User: The target is the BolA protein from Rhodospirillales.
Target sequence: MDYRTRIEDKLTRHLEPVRLRIKDVSHRHAGHADRRVSDAPEGGETHFSVEVVSARFDGMARLARHRLVNELLADELKERVHALQLRTLTPAEDAAAADSPRRR
Starting nanobody sequence: EVQLLESGGGEVQPGGSLRLSCAASGFTSGSNTMSWYRQAPGKQREWVSVIYPSGSTDYAESVKGRFTISRDNAKNTLYLQMSSLRAEDTAVYYCTSFITDPREGYTRYLYWGQGTLVTVKP

Predicted complex (target, then binder):
């Protein structure tokens, strides 16, 4: 099972998200003009952008939400995933962001 | 329009069996991860089982060996075969599907059915 699917499973089972976005962004860091080949991620799955919309975040500060997600994904972070770019929202926060004015 | 409609719930004696069905419409069940959840009265909803597009399955430890998830792609229907039922299995059972946004393959939405009641008599 690939790491994207493992991340999806763990977040879904524990957070029952209304919406979940998971994108492998490993290749965003592979395009540096580095003269020595060093840490280009081979085969991807080392960097993920994750957006989770869940009512389970109600009443939680942002730091607590991020700690929870990191705890849920501890195995993946130990094994291959080097970094998570996290966006953790309640359904109310998600709705408010969608209604943000273009200009004020 | 996405719809999930559970059926097959009812009353059963301890040690009995039931088969739940979830008729899916508005999407192809075989292309999506589908799951069963349950909620006993006054308790938090809990995950029960999952089936992936690959056909792979997984189960909560409390039901492993007693429940079997399966799918008939020709009928667009998800099943949960429950056997050796216990009083603690009494709950409303929900079918869910994780449906990919057709415009963007990285975003998925979780849909829920209305549930079907299973009562295991004491």
């Amino acid at each position: 099972m690939d790491y994207r699917t493992r991340i999806e499973d763990k977040l879904t089972r524990h957070l029952e998200p209304v919406r979940l976005r998971i994108k492998d962004v490993s290749h965003r860091h592979a395009g540096h003009a580095d003269r020595r080949v060093s840490d280009a991620p081979e085969g991807g799955e080392t960097h993920f952008s994750v957006e989770v919309v869940s009512a389970r975040f109600d009443g939680m500060a942002r730091l607590a939400r991020h700690r929870l997600v990191n705890e849920l994904l501890a195995d993946e972070l130990k094994e291959r995933v080097h970094a998570l770019q996290l966006r953790t929202l309640t359904p109310a926060e998600d709705a408010a962001a969608a209604d943000s004015p273009r200009r004020r | 329009e996405v719809q999930l409609l559970e059926s097959g719930g009812g009353e059963v004696q301890p040690g009995g069996s039931l088969r739940l069905s979830c008729a899916a419409s508005g999407f192809t069940s075989g292309s999506n991860t589908m799951s069963w959840y349950r909620q006993a009265p006054g308790k938090q909803r809990e995950w029960v089982s999952v089936i992936y597009p690959s056909g792979s399955t997984d189960y909560a430890e409390s039901v492993k060996g007693r429940f079997t998830i399966s799918r008939d792609n020709a009928k667009n229907t998800l099943y949960l075969q429950m056997s050796s039922l216990r009083a603690e299995d009494t709950a409303v059972y929900y079918c869910t599907s994780f449906i990919t946004d057709p415009r963007e393959g990285y975003t998925r939405y979780l849909y829920w059915g209305q549930g079907t009641l299973v009562t295991v008599k004491p």

Expert: All structures and binding outcomes here are computational estimates, and none has been measured.

User: The first step is Y52I, in the nanobody's CDR2. Y52 lies against target D9 and hydrogen-bonds to both D9 and R13. Where does the variant land relative to its parent, the starting design?

Expert: Far below it in the predictions, so Y52 stays. No reliable binding arrangement emerges. Isoleucine has neither the ring nor the hydroxyl, so it probably cannot engage these charged helix residues.

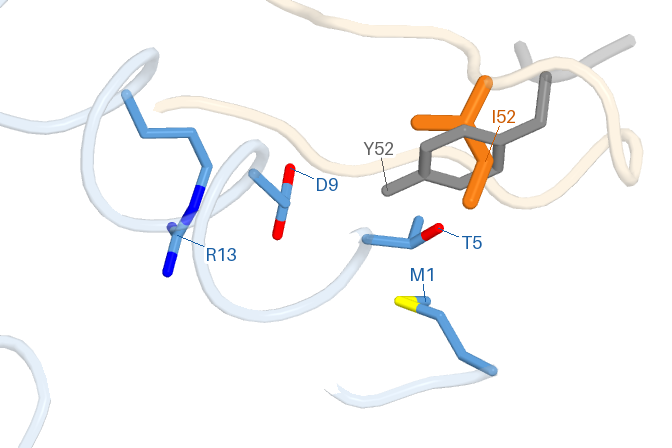
Y52I is shown near target M1, T5, D9 and R13, with the old side chain gray, the new one orange and target residues blue. These views use one predicted model apiece and draw its polar contacts as dashes; the discussion ignores those that don't recur across predictions.

User: Binder D58, in CDR2, forms a salt bridge with target R13, and T107, in CDR3, rests against target R19 and R21. Can you tell me whether D58Y/T107W improves affinity?

Expert: No, predicted affinity drops sharply, and the parent stands. The variant cannot be placed on the target with confidence. The lost charge, the added bulk or both could be responsible.

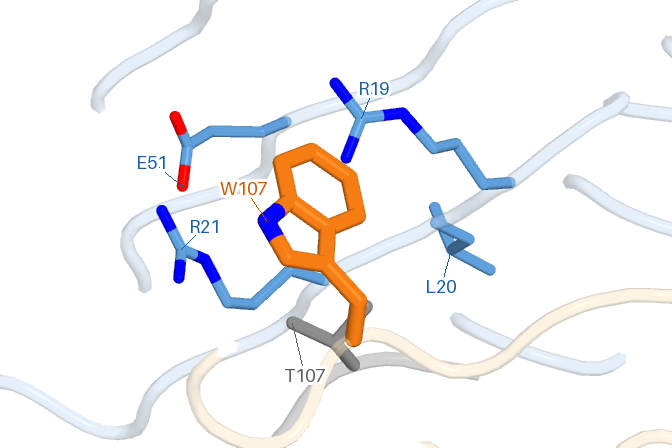
T107W is shown with target R19, L20, R21 and E51.

User: Y109, in CDR3, leans on target R19. Gain, loss or no change from Y109N?

Expert: Essentially no predicted change, so the parent keeps Y109. Asparagine only grazes target V18 and R19, which suggests that the ring's contact contributes little here.

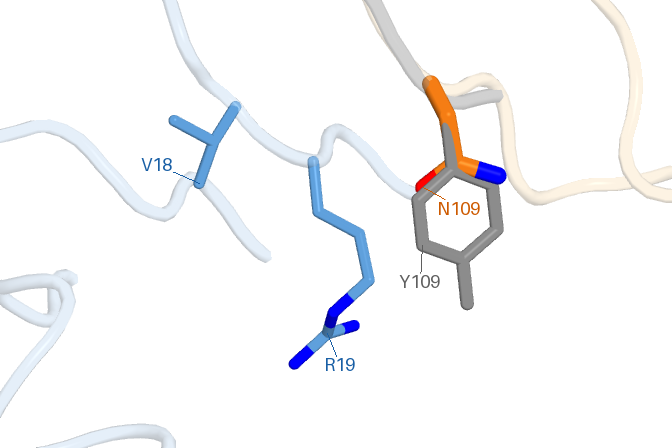
Y109N is shown beside target V18 and R19.

User: In CDR3, Y106 touches target K23 and L110 touches target E16, while their backbones hydrogen-bond to those of target I22 and V18, respectively. Does Y106F/L110I improve recognition of the target?

Expert: No, predicted recognition worsens, and neither mutation is kept. F106 retains both contacts. I110 touches target V18 but loses the backbone bond and the E16 contact, while binder Q44 now meets target R56. Isoleucine's branching near the backbone may disturb strand pairing, though the missing hydroxyl at 106 could also matter.

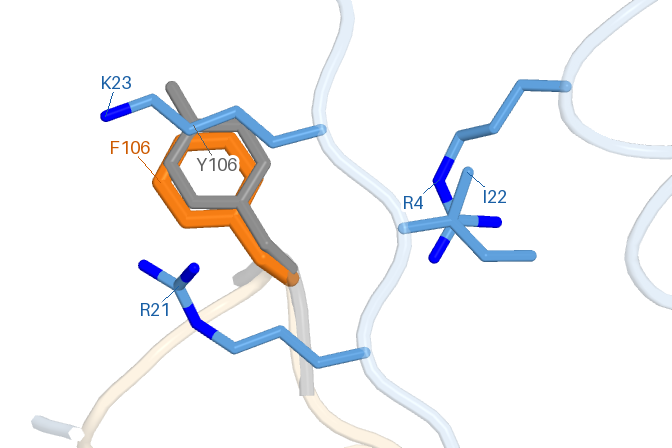
Y106F is shown with target R4, R21, I22 and K23.

User: T107Y replaces just the threonine lying against target R19 and R21. Where does it land relative to the parent?

Expert: Far below it, as computed, so T107 stays. The modelled complex is too uncertain to describe, but the result suggests that a large aromatic side chain suits this position poorly.

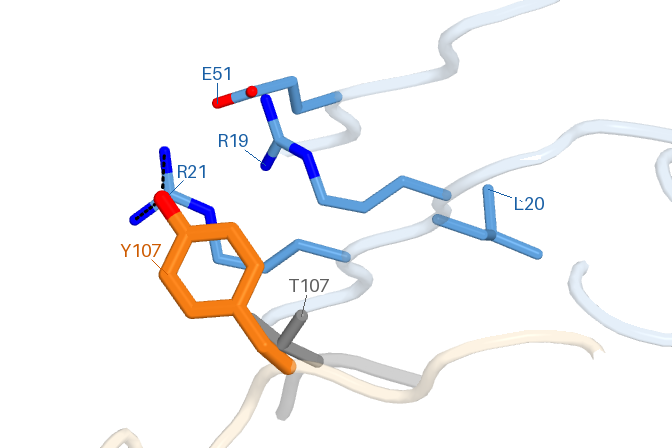
T107Y is shown with target R19, L20, R21 and E51.

User: D58E/L110Y changes the aspartate paired with target R13 and the leucine that meets target E16 and V18. Does affinity improve?

Expert: No, it is predicted to fall steeply, and the parent is unchanged. There is no dependable model of the bound state. Glutamate keeps the charge but reaches farther, and tyrosine is bulkier than leucine, so either might spoil the fit.

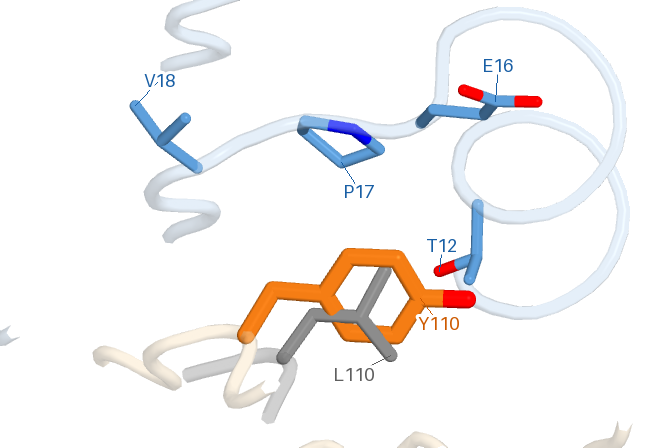
L110Y is shown among target T12, E16, P17 and V18.

User: S29, in CDR1, has no consistent target contact, and F98, in CDR3, sits against target E8 and L20. Gain, loss or no change from S29V/F98R?

Expert: A large predicted gain, and this variant becomes the parent. R98 lies against target E8 and T12, while V29 still has no steady partner. A positive side chain plausibly suits the acidic part of this helix better than phenylalanine does, but the two mutations come together, so neither can take sole credit.

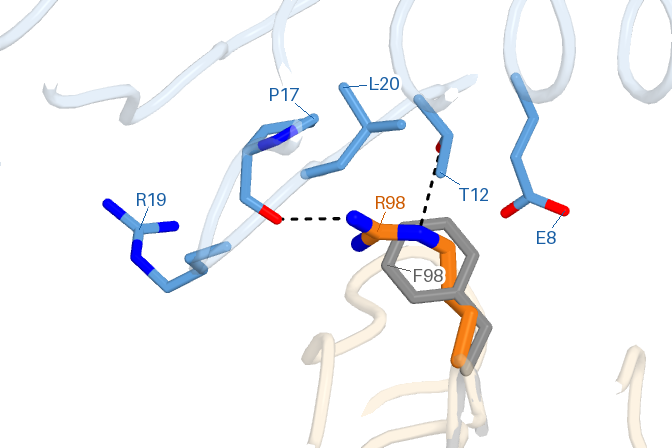
F98R is shown with target E8, T12, P17, R19 and L20.

User: In this parent, L110 touches target T12 and E16 and pairs its backbone with target V18. Does L110N confer better recognition?

Expert: No, modelled recognition is much worse, with no convincing placement on the target. L110 stays. Asparagine could in principle make the same backbone bond, so the likely cost is the loss of leucine's nonpolar packing.

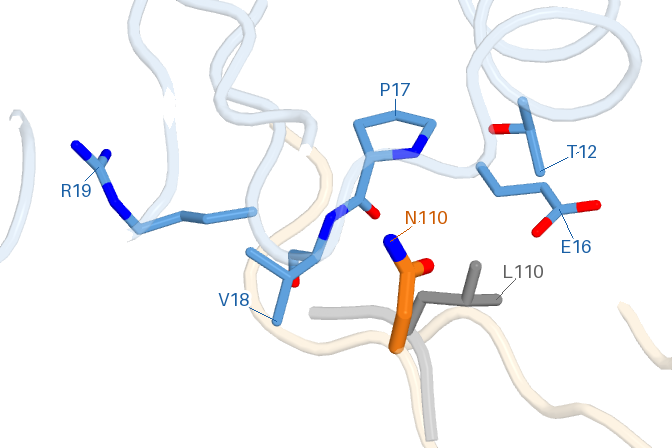
L110N, laid onto the parent's pose, is shown with target T12, E16, P17, V18 and R19.

User: E104, in CDR3, makes a salt bridge with target R21. Where does E104D land relative to the parent?

Expert: Above it in the predictions, so D104 is carried forward. The bridge remains, and framework R45 gains packing against target E16. The shorter side chain may hold the charge in place with less flexibility, although the contacts do not settle this.

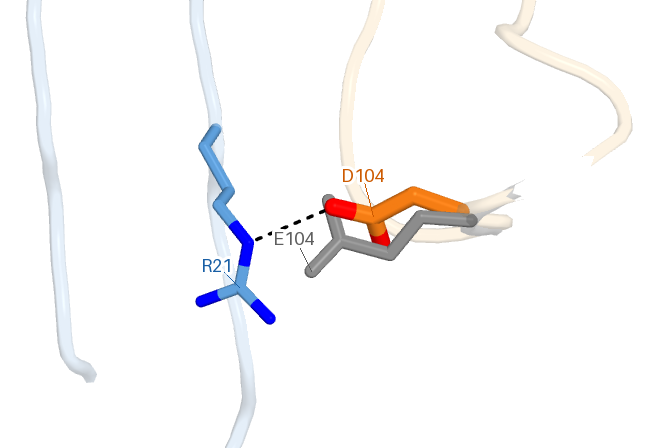
E104D is shown beside target R21.

User: D104 pairs with target R21. Y106 lies along target R21 and K23, and its backbone hydrogen-bonds to target R4 and I22. Can you tell me whether D104R/Y106Q improves affinity?

Expert: No, expected affinity drops greatly, and both are discarded. R104 has no steady contact, and Q106 only skims the target strand from L20 to K23. Binder R98 also loses the salt bridges it makes in the parent with target E8 and D9, turning toward P17. Charge repulsion and the loss of ring packing may both contribute.

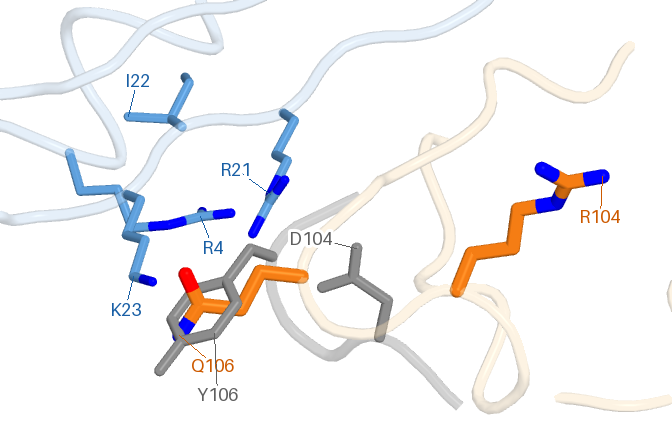
D104R/Y106Q is shown with target R4, R21, I22 and K23.

User: D104S/T107V alters that same partner of target R21, along with the threonine against target R19 and R21. Gain, loss or no change?

Expert: A large computed loss, so the parent stands. V107 preserves the packing, but S104 disengages, and binder R98 again gives up its bridges to target E8 and D9. Removing the negative charge probably hurts, and removing threonine's hydroxyl may too.

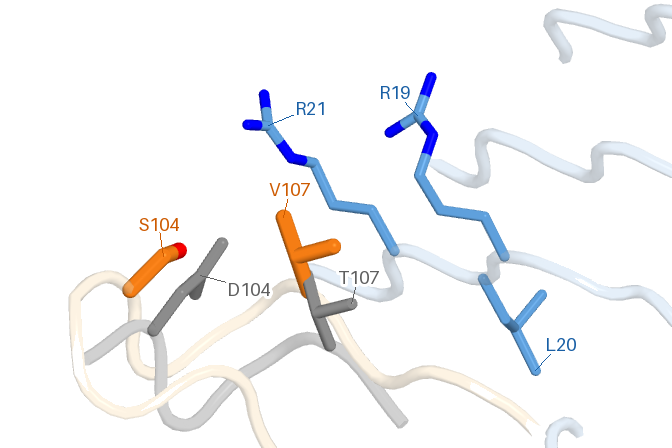
D104S/T107V is shown with target R19, L20 and R21.

User: Binder D58 bridges to target R13, while R98 bridges to target E8 and D9 and touches T12. Does D58P/R98N improve recognition?

Expert: No, predicted recognition worsens severely, and neither is retained. The variant finds no trustworthy binding position. Both mutations remove charges that complement the target helix, a likely cost, and proline may also distort the binder's backbone.

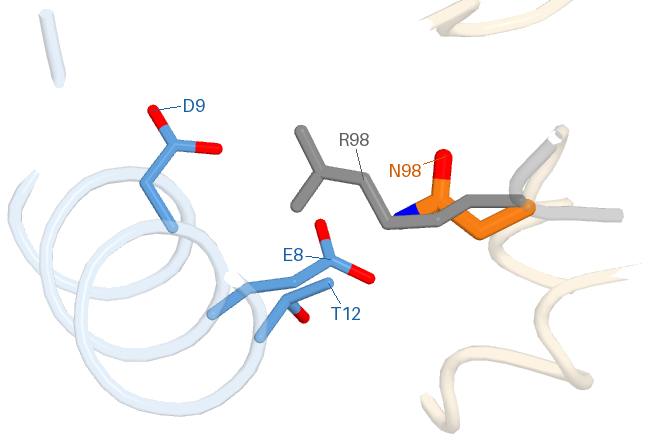
R98N, laid onto the parent's pose, is shown with target E8, D9 and T12.

User: D58Y on its own replaces the acidic partner of target R13. Where does it land relative to the parent?

Expert: Far below it, by prediction, so D58 stays. The nanobody shifts, and Y58 touches target M1 instead. Binder Y52 loses its hydrogen bond to target R13, R98 its bridge to target D9, and R45 its packing on target E16. The aspartate therefore seems to help position the wider interface.

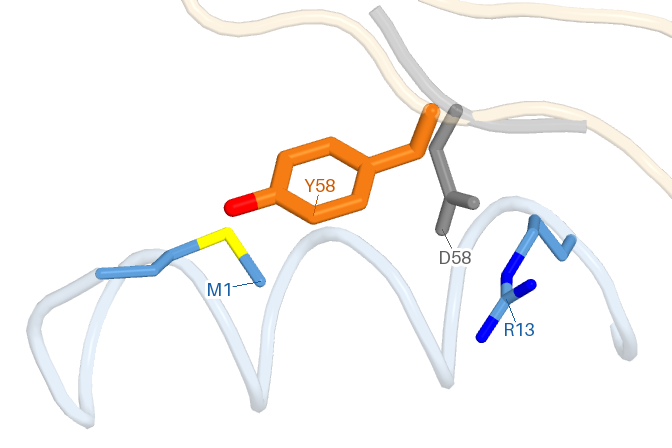
D58Y is shown with target M1 and R13.

User: G105, in CDR3, only brushes target R4. Does G105P improve the binder's affinity?

Expert: Yes, predicted affinity improves, and this variant becomes the parent. P105 makes the same faint contact, so direct interaction does not explain the gain. Proline restricts the backbone and may hold the loop nearer its bound shape.

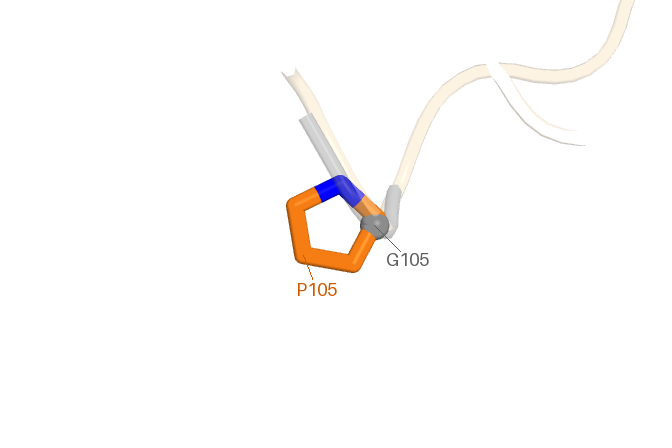
G105P is shown with no target residue close enough to be drawn.

User: Y52 now rests on target M1 and D9 and hydrogen-bonds to D9 and R13. Gain, loss or no change from Y52T?

Expert: A predicted loss, so Y52 remains. T52 makes no lasting contact, and framework Y37 stops packing against target R13. Threonine has a hydroxyl too, but is probably too short to deliver it to the helix.

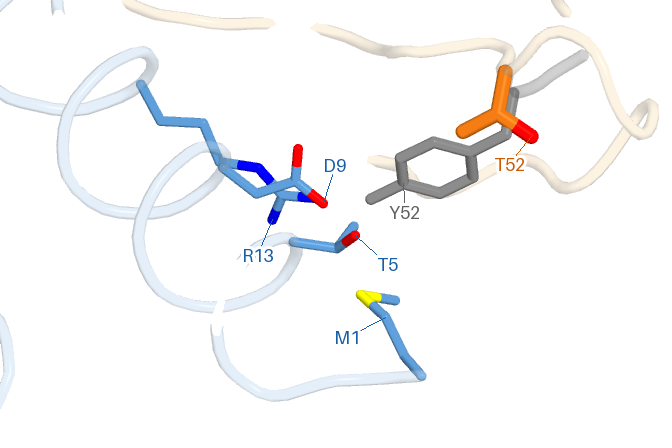
Y52T is shown with target M1, T5, D9 and R13.

User: R108, in CDR3, forms a salt bridge with target E8, sits near the like charge of target R4 and pairs its backbone with target L20. Y109 leans on target R19. Does R108D/Y109Q confer improved recognition?

Expert: No, computed recognition is far poorer, and the parent is kept. D108 holds the backbone bond but puts a negative charge beside target E8, and Q109 scarcely reaches target V18 and R19. Since Y109N is about neutral in an earlier parent, the charge reversal is the likelier cause, though it is not isolated.

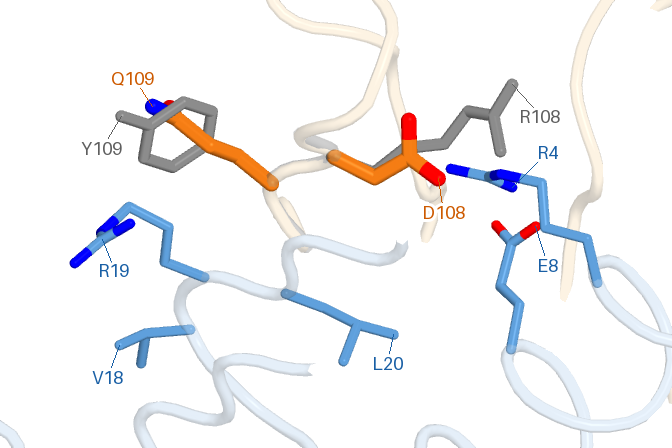
R108D/Y109Q is shown with target R4, E8, V18, R19 and L20.

User: T107 still lies against target R19 and R21. Where does T107Y land relative to the present parent?

Expert: Far below it in the predictions, so threonine stays. This time Y107 is modelled touching both arginines and hydrogen-bonding to target R19 and E51. These contacts do not explain the drop, and they show that added bonds need not mean a better design.

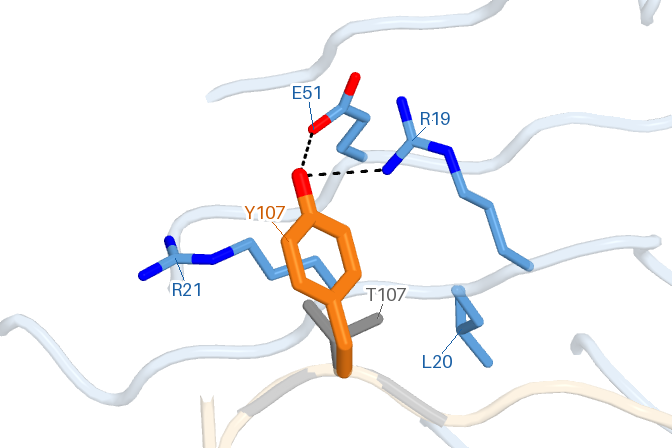
T107Y is shown in this parent with target R19, L20, R21 and E51.

User: Y52N/R98Y changes the tyrosine contacting target M1, D9 and R13 and the arginine contacting target E8, D9 and T12. Can you tell me whether affinity improves?

Expert: No, predicted affinity falls a long way, and neither is adopted. N52 keeps only the hydrogen bond to target D9. Y98 lies against target T12 and P17 and bonds to the P17 backbone, without arginine's salt bridges. Binder Y37, R45 and L110 each lose a packing contact, though L110 gains one with target V18. A looser hold on the helix, from either mutation, is the probable cause.

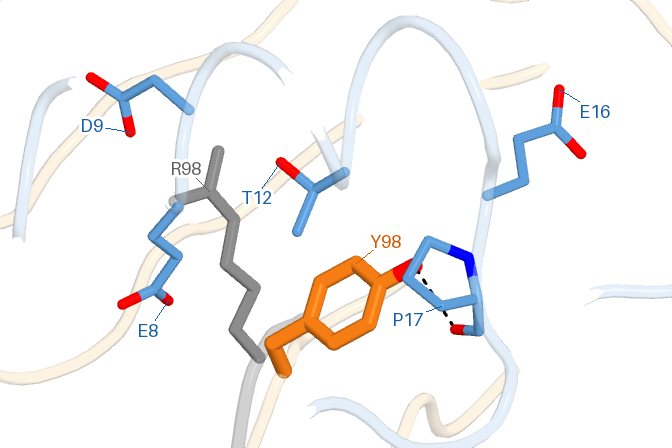
R98Y is shown with target E8, D9, T12, E16 and P17.

User: D104K reverses the charge that pairs with target R21. Gain, loss or no change?

Expert: A predicted loss, so D104 stays. K104 has no stable partner, Y106 stops packing against target R21, and R98 stops packing against target D9. Lysine is probably repelled by R21. The loss is milder than with D104R/Y106Q or D104S/T107V, hinting that their second mutations matter too, although the parents differ.

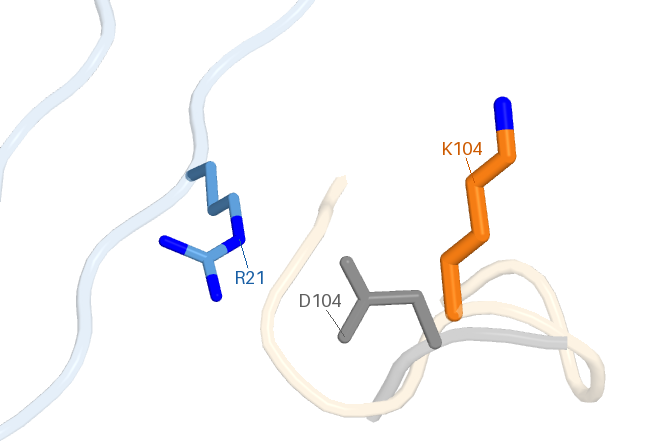
D104K is shown beside target R21.

User: Which design is best overall?

Expert: The one carrying S29V/F98R/E104D/G105P, which is predicted to bind far better than the start and has a confidently modelled interface.
Its sequence: EVQLLESGGGEVQPGGSLRLSCAASGFTVGSNTMSWYRQAPGKQREWVSVIYPSGSTDYAESVKGRFTISRDNAKNTLYLQMSSLRAEDTAVYYCTSRITDPRDPYTRYLYWGQGTLVTVKP

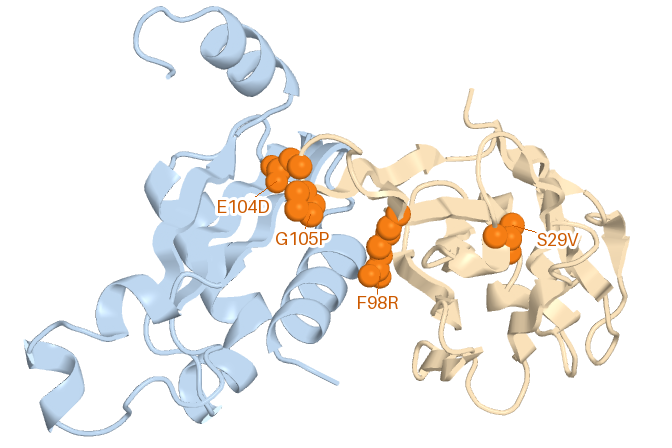
The whole final complex is shown with the target pale blue, the binder pale orange and the side chains that differ from the start as orange spheres.

User: What does this target want from a binder?

Expert: Along the target helix, the predictions favor complementary charges: arginine at binder 98 facing target E8 and D9, arginine at 108 facing E8, and aspartate at 58 facing target R13. They also favor tyrosine at 52, long enough to bond with both D9 and R13. Framework Y37, R45, W47 and W112 add contacts around target T12, R13 and E16, but no step varies them.

Along the target strand, they favor backbone pairing of binder 106, 108 and 110 with target I22, L20 and V18. The preferred binder side chains there are aspartate at 104 for target R21, proline at 105, tyrosine at 106, a compact threonine at 107 and a nonpolar leucine at 110. Position 109 appears more forgiving, and the evidence for 29, 98, 106 and 108 comes only from paired mutations.

The predictions argue against removing or reversing the paired charges, shortening Y52, placing a large aromatic at 107 or making 110 polar.